# Fitting a minibinder to a Cytophagales thioredoxin

The binder covers an exposed strand of this thioredoxin, the hydrophobic patch beside it and a rim of charged and polar side chains. It is a 90-residue minibinder with a short strand and several helices.

Target: MPKKNPKEIITKGLDAVLVDFRADWCGPCQTMDPIIEEVLDGLGGKIKLLKLNIDKHPQMAQQFAVRSIPHYILFKKGKILWRKGGILPKRELEKALKGFV

Starting design: GRNYMVIDFDEDAMLENEERGEQFEELMEEMREAFEEYLASLEDDDDDDDDDDDAAALAETARIMQALFDMYDEYRELRERRGLRRLRRQ

In silico complex, binder last:
């Protein structure tokens, strides 16, 4: 049994998660931080942000070595709806995420 | 201010701050349950039309999600062992 009843409380508009795969050695990842903050604020809190520093997990760092970071995945209802490797302009990020909220 | 939820995974900070660790656990459990439901729907014979693109996308998705859940399982094991040691010492 799950710890809680997420259907009763959690499904209200917060059912999408943007996963941000990053590492401390990744300067472009840090460049995207303010862009992501602006976009997610503008979407009214409908997307949760999960920042994953893969440098602290050797298995994950191997899977996402330098060619995969930054990497962004929009996860909703068990499915990846959008993903992007590399940096992108604010407007492109807005357009990609807005369709799924 | 910020009007969206942010979980910044920092294993050391989450082990020392139970509230942050609980937020991370809640999110990862929700993602895992949703992903498992999605996979179950595909294992039925009526999944997403059996497109070739879907199979390749599913394989990549599964690899990424498995890596996330392996990291999460590792963290949960550390957190539970740390919690058990504290309880037994008290």
């Amino acid at each position: 049994m799950p710890k809680k009843n997420p259907k009763e409380i959690i499904t209200k508009g917060l059912d999408a998660v943007l996963v941000d795969f990053r590492a401390d050695w990744c300067g472009p990842c840090q460049t995207m931080d303010p862009i992501i903050e602006e976009v997610l604020d503008g979407l009214g809190g409908k997307i949760k942000l999960l920042k994953l520093n893969i440098d602290k997990h050797p298995q994950m760092a191997q899977q996402f070595a330098v060619r995969s970071i930054p990497h962004y995945i929009l996860f909703k209802k068990g499915k990846i709806l959008w993903r992007k490797g590399g940096i992108l302009p604010k407007r492109e990020l807005e357009k990609a995420l807005k369709g799924f909220v | 201010g910020r009007n969206y939820m942010v979980i910044d995974f920092d294993e050391d900070a989450m082990l020392e701050n139970e509230e942050r660790g609980e937020q991370f656990e809640e999110l990862m459990e929700e993602m895992r349950e949703a992903f498992e439901e999605y996979l179950a729907s595909l294992e039925d014979d009526d999944d997403d039309d059996d497109d070739d693109d879907d199979a390749a996308a599913l394989a990549e998705t599964a690899r990424i999600m498995q890596a996330l859940f392996d990291m999460y399982d590792e963290y949960r094991e550390l957190r539970e062992r740390r919690g058990l040691r504290r309880l037994r010492r008290q």

All structures and binding effects here are computed, and none has been checked by experiment. Each candidate is made from the best design so far, called the working design, and compared with it. Every swap is in the binder.

## The third helix and the loop before it

What does I64→V do in the third helix? Computed binding goes up, and the candidate becomes the working design. Isoleucine packs against target F64 and I73, whereas valine meets F64, F75 and I80. Binder T61 also gains a hydrogen bond to the backbone of target I80. Removing one carbon may let the helix settle better onto the hydrophobic patch.

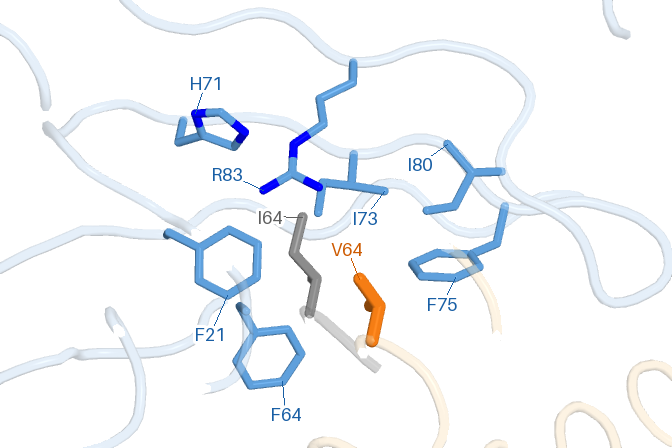
I64→V beside target F64, I73, F75 and I80, with the old side chain gray, the new one orange and target residues blue. Each close-up shows one of several predicted models, with close polar atoms joined by dashes; the description keeps to bonds found in a majority of the models.

How does M71→Y fare farther along that helix? It is expected to reduce affinity sharply, so methionine stays. Methionine touches target L52, and tyrosine adds H57 and M60. However, binder F9 loses H57, and the salt bridge to target K56 passes from binder D10 to D12. The rigid ring may crowd its neighbors where a flexible chain fits.

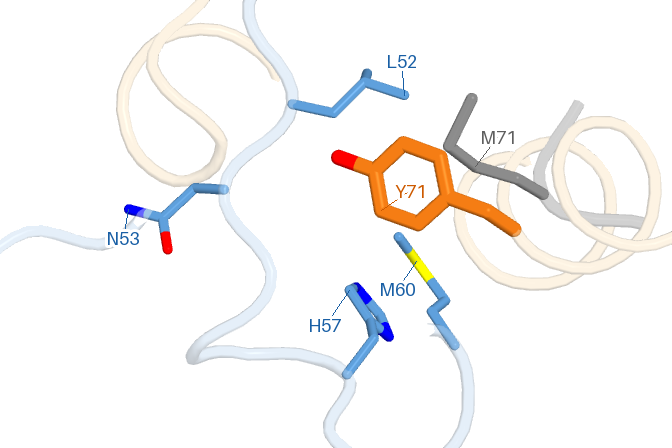
M71→Y near target L52, H57 and M60.

Does D50→L, in the preceding loop, matter? The candidate is a better predicted binder, and the swap is kept. Neither residue holds a steady contact with the target, so the interface offers no explanation. Removing a charge from a very acidic stretch could affect the binder itself.

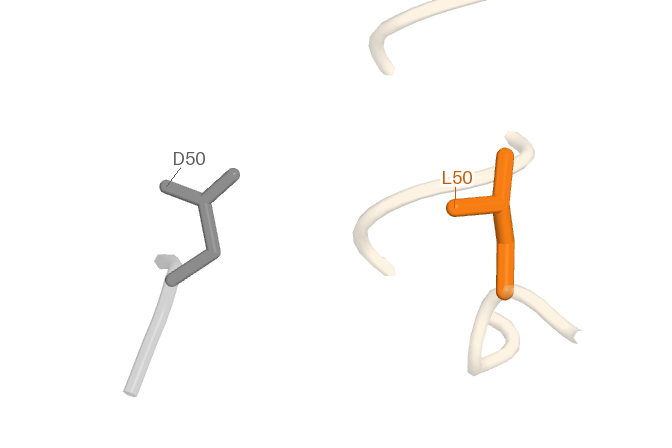
D50→L, with the old binder laid onto the new pose and no target residue close enough to draw.

## The strand's flanks and the neighboring helices

What happens with F9→Y, just past the strand, together with A57→V in the third helix? The pair is expected to enhance affinity, and both swaps join the working design. Tyrosine keeps phenylalanine's backbone hydrogen bond to target K51 and its packing on L52 and H57. It adds contacts with K56 and M60 and a hydrogen bond to H57, suiting a site that is partly polar. Valine grazes target I80, where alanine had no steady contact. Neither swap is tested alone, so the credit cannot be divided.

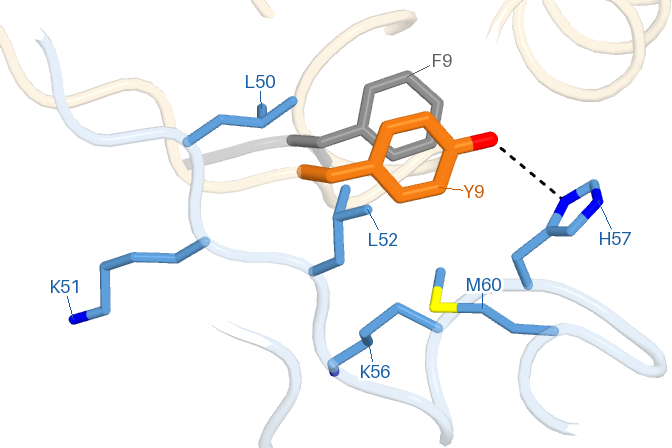
F9→Y among target K51, L52, K56, H57 and M60.

What about L27→Y in the second helix? Computed binding goes down steeply, and leucine is retained. Leucine rests on target V17 and L50, while tyrosine leaves both and lies against K48. This small hydrophobic site probably cannot accommodate the longer ring with its polar tip.

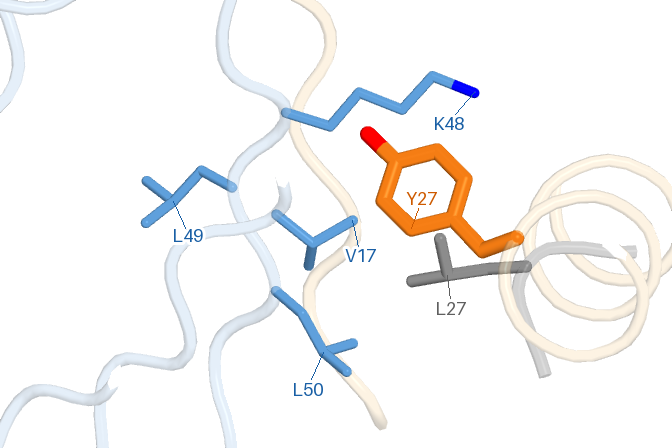
L27→Y near target V17, K48 and L50.

Does M5→I, just before the strand, change anything? Predicted binding is about the same, so the working design stands. Both residues lie against target K48 and form a backbone hydrogen bond with L49, an interaction that needs no particular side chain.

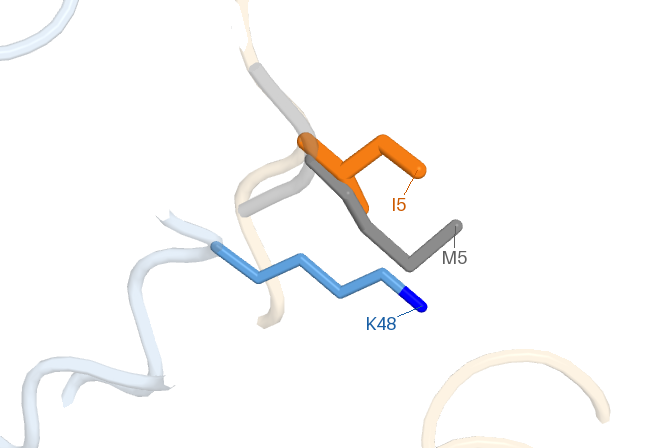
M5→I next to target K48.

## The polar rim and the paired strand

How does the first helix respond to E11→P? Computed binding hardly moves, and the swap is set aside. Glutamate hydrogen-bonds to target H57, while proline only brushes K56. That bond appears dispensable, perhaps because water competes for it at the rim.

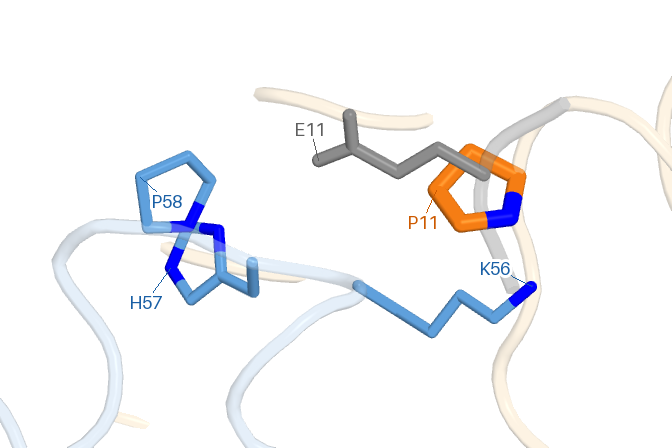
E11→P near target K56, H57 and P58.

What follows from R63→I in the third helix? Expected affinity holds level, and arginine remains. It hydrogen-bonds to the backbone of target F64 but also sits near the like charge of R83. Isoleucine makes no steady contact, so a lost bond and a relieved repulsion may cancel.

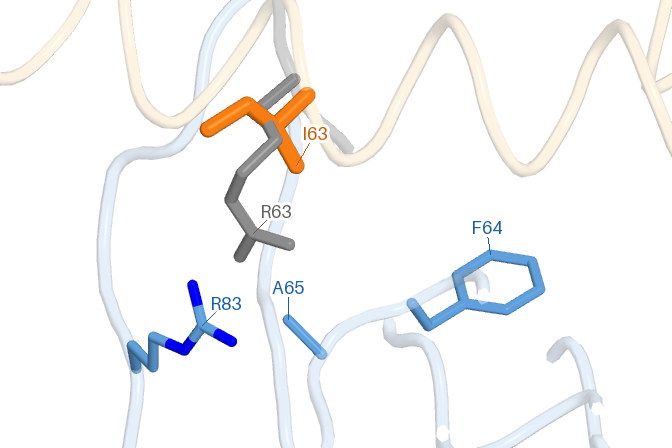
R63→I near target F64, A65 and R83.

How does Y9→W compare at the strand's end? It gives a poorer predicted binder, so tyrosine stays. Tryptophan keeps the hydrogen bonds to target K51 and H57 and reaches L50, but gives up K56 and M60. Binder D8, D10 and E74 each lose an interaction too, suggesting that the larger ring unsettles the rim.

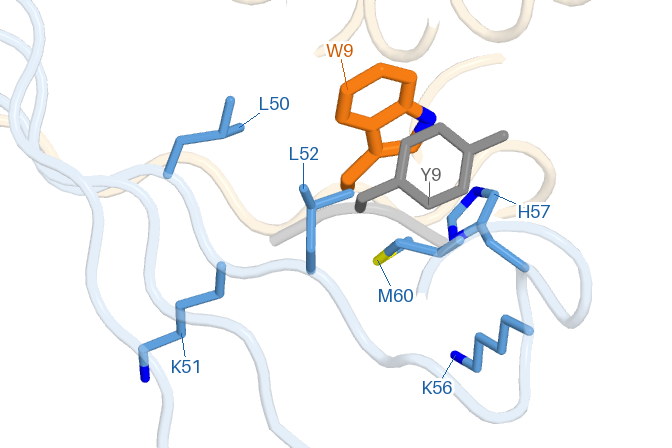
Y9→W among target L50, L52, K56, H57 and M60.

What comes of E11→A? Predicted binding is essentially unchanged, and the candidate is not adopted. Alanine gives up the hydrogen bond to target H57 and makes no steady contact in its place. As with proline, the bond seems to contribute little.

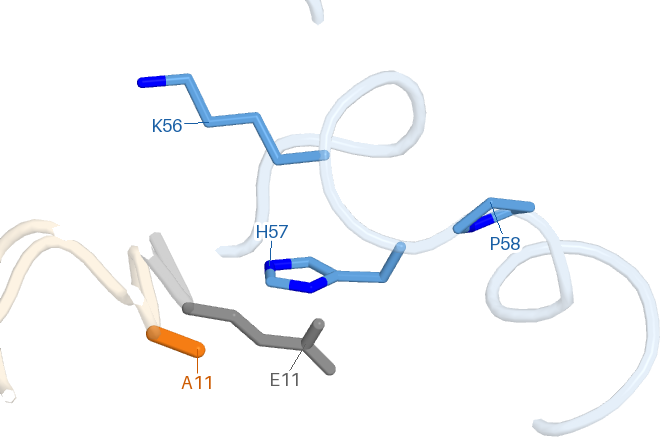
E11→A near target K56, H57 and P58.

What is the effect of I7→H within the strand? It is expected to hurt severely and is dropped. Isoleucine packs on target L50 while its backbone pairs with L49 and K51. The histidine candidate yields no reliable bound arrangement, so its contacts are unknown. A polar ring plausibly suits this hydrophobic spot poorly and disrupts the pairing.

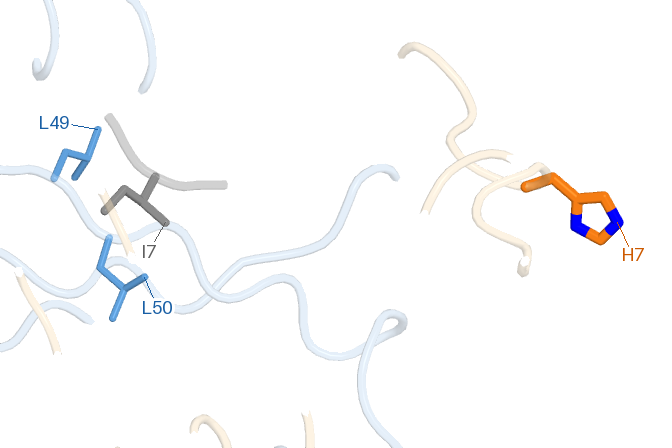
I7→H near target L49 and L50, with the variant laid onto the earlier design's pose.

## Acidic positions and hydrophobic packing

Does D54→E register, early in the third helix? Computed binding stays about level, and aspartate remains. The swap preserves the charge, and neither side chain steadily touches the target.

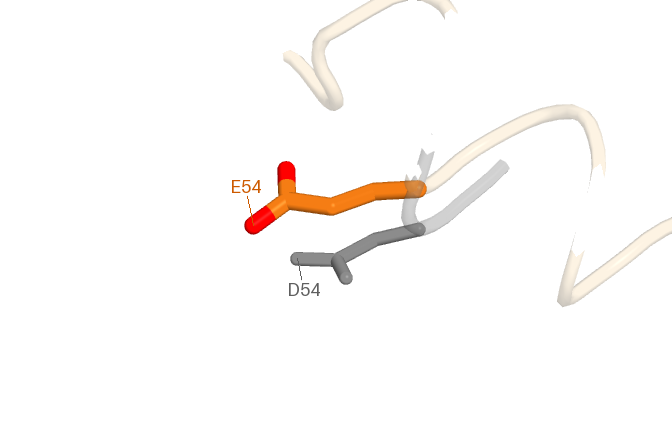
D54→E, with no target residue close enough to draw.

What about D8→E in the strand, combined with D52→E in the third helix? The candidate is a comparable predicted binder, and neither swap is carried forward. The longer glutamate at position 8 adds a salt bridge to the existing packing on target K51, while position 52 has no steady contact either way. An exposed ion pair may gain little over contact with water.

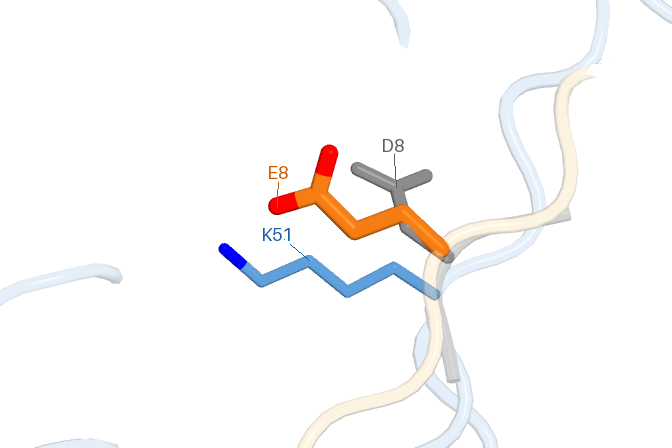
D8→E beside target K51.

Where does E11→D lead? It is expected to reduce affinity, so glutamate stays. The shorter aspartate only skims target H57, and binder R63 and M71 lose their contacts with target F64. The missing H57 bond is an unlikely cause by itself, since proline and alanine also lack it. Aspartate may instead shift the local structure or place its charge awkwardly.

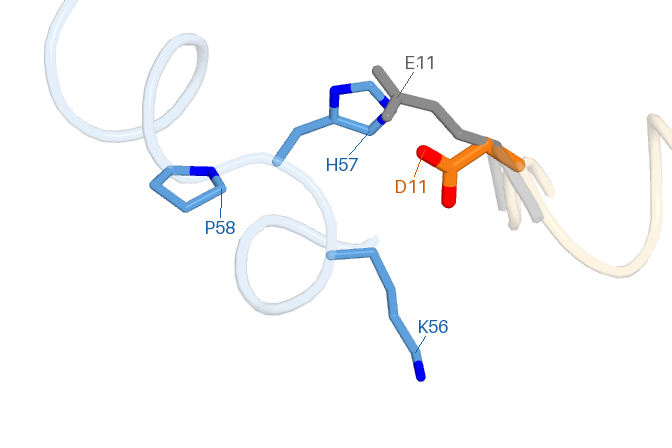
E11→D near target K56, H57 and P58.

How does the second helix take M31→L? Expected affinity shows no clear change, and methionine is kept. Methionine spans target V17 and F75, whereas leucine reaches only V17. Hydrophobic cover of V17 may be enough here.

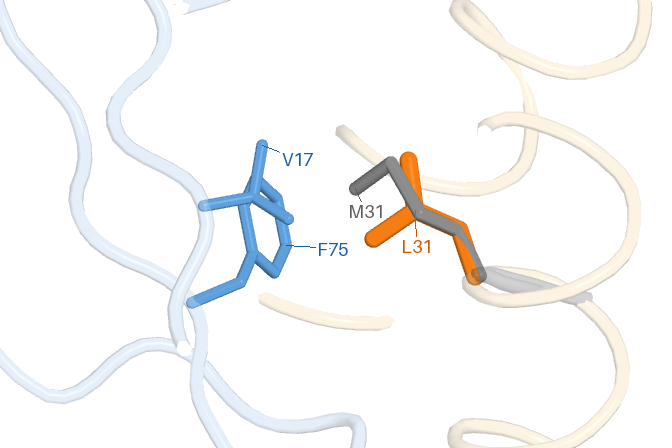
M31→L beside target V17 and F75.

Does V6→L make a difference in the strand? Computed binding is much as before, and the working design is left as it is. Both side chains pack on target L49 and K51, so the extra carbon finds no new partner.

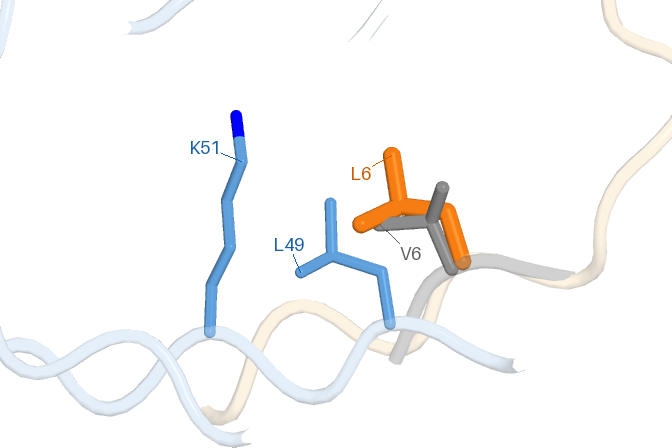
V6→L against target L49 and K51.

## The whole interface

The best design overall carries I64→V, D50→L, F9→Y and A57→V. It is a far better predicted binder than the starting design, and its interface is modeled with confidence.

Final design: GRNYMVIDYDEDAMLENEERGEQFEELMEEMREAFEEYLASLEDDDDDDLDDDDAAVLAETARVMQALFDMYDEYRELRERRGLRRLRRQ

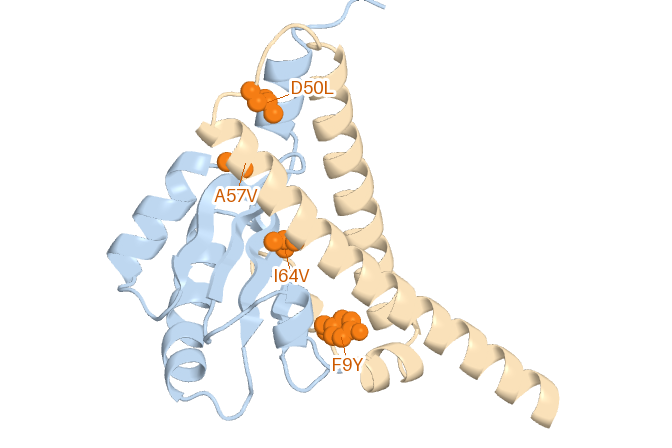
The final complex, with the target pale blue, the binder pale orange and side chains that differ from the start as orange spheres.

The predictions favor a binder strand paired with target L49 and K51, with aliphatic side chains at binder 7 and 27 covering target L50 and V17. In the third helix, they favor a compact valine at 64 against target F64, I73, F75 and I80, and a flexible methionine at 71 near L52. Tyrosine at binder 9, introduced alongside valine at 57, combines packing with a hydrogen bond to target H57. Away from the interface, leucine is preferred to aspartate at binder 50.

Binder positions 5, 6 and 31 tolerate the similar hydrophobic residues tried, and individual polar contacts at 8, 11 and 63 appear to count for little. The models argue most strongly against histidine at binder 7 and tyrosine at 27 or 71, and also against tryptophan at 9 and aspartate at 11.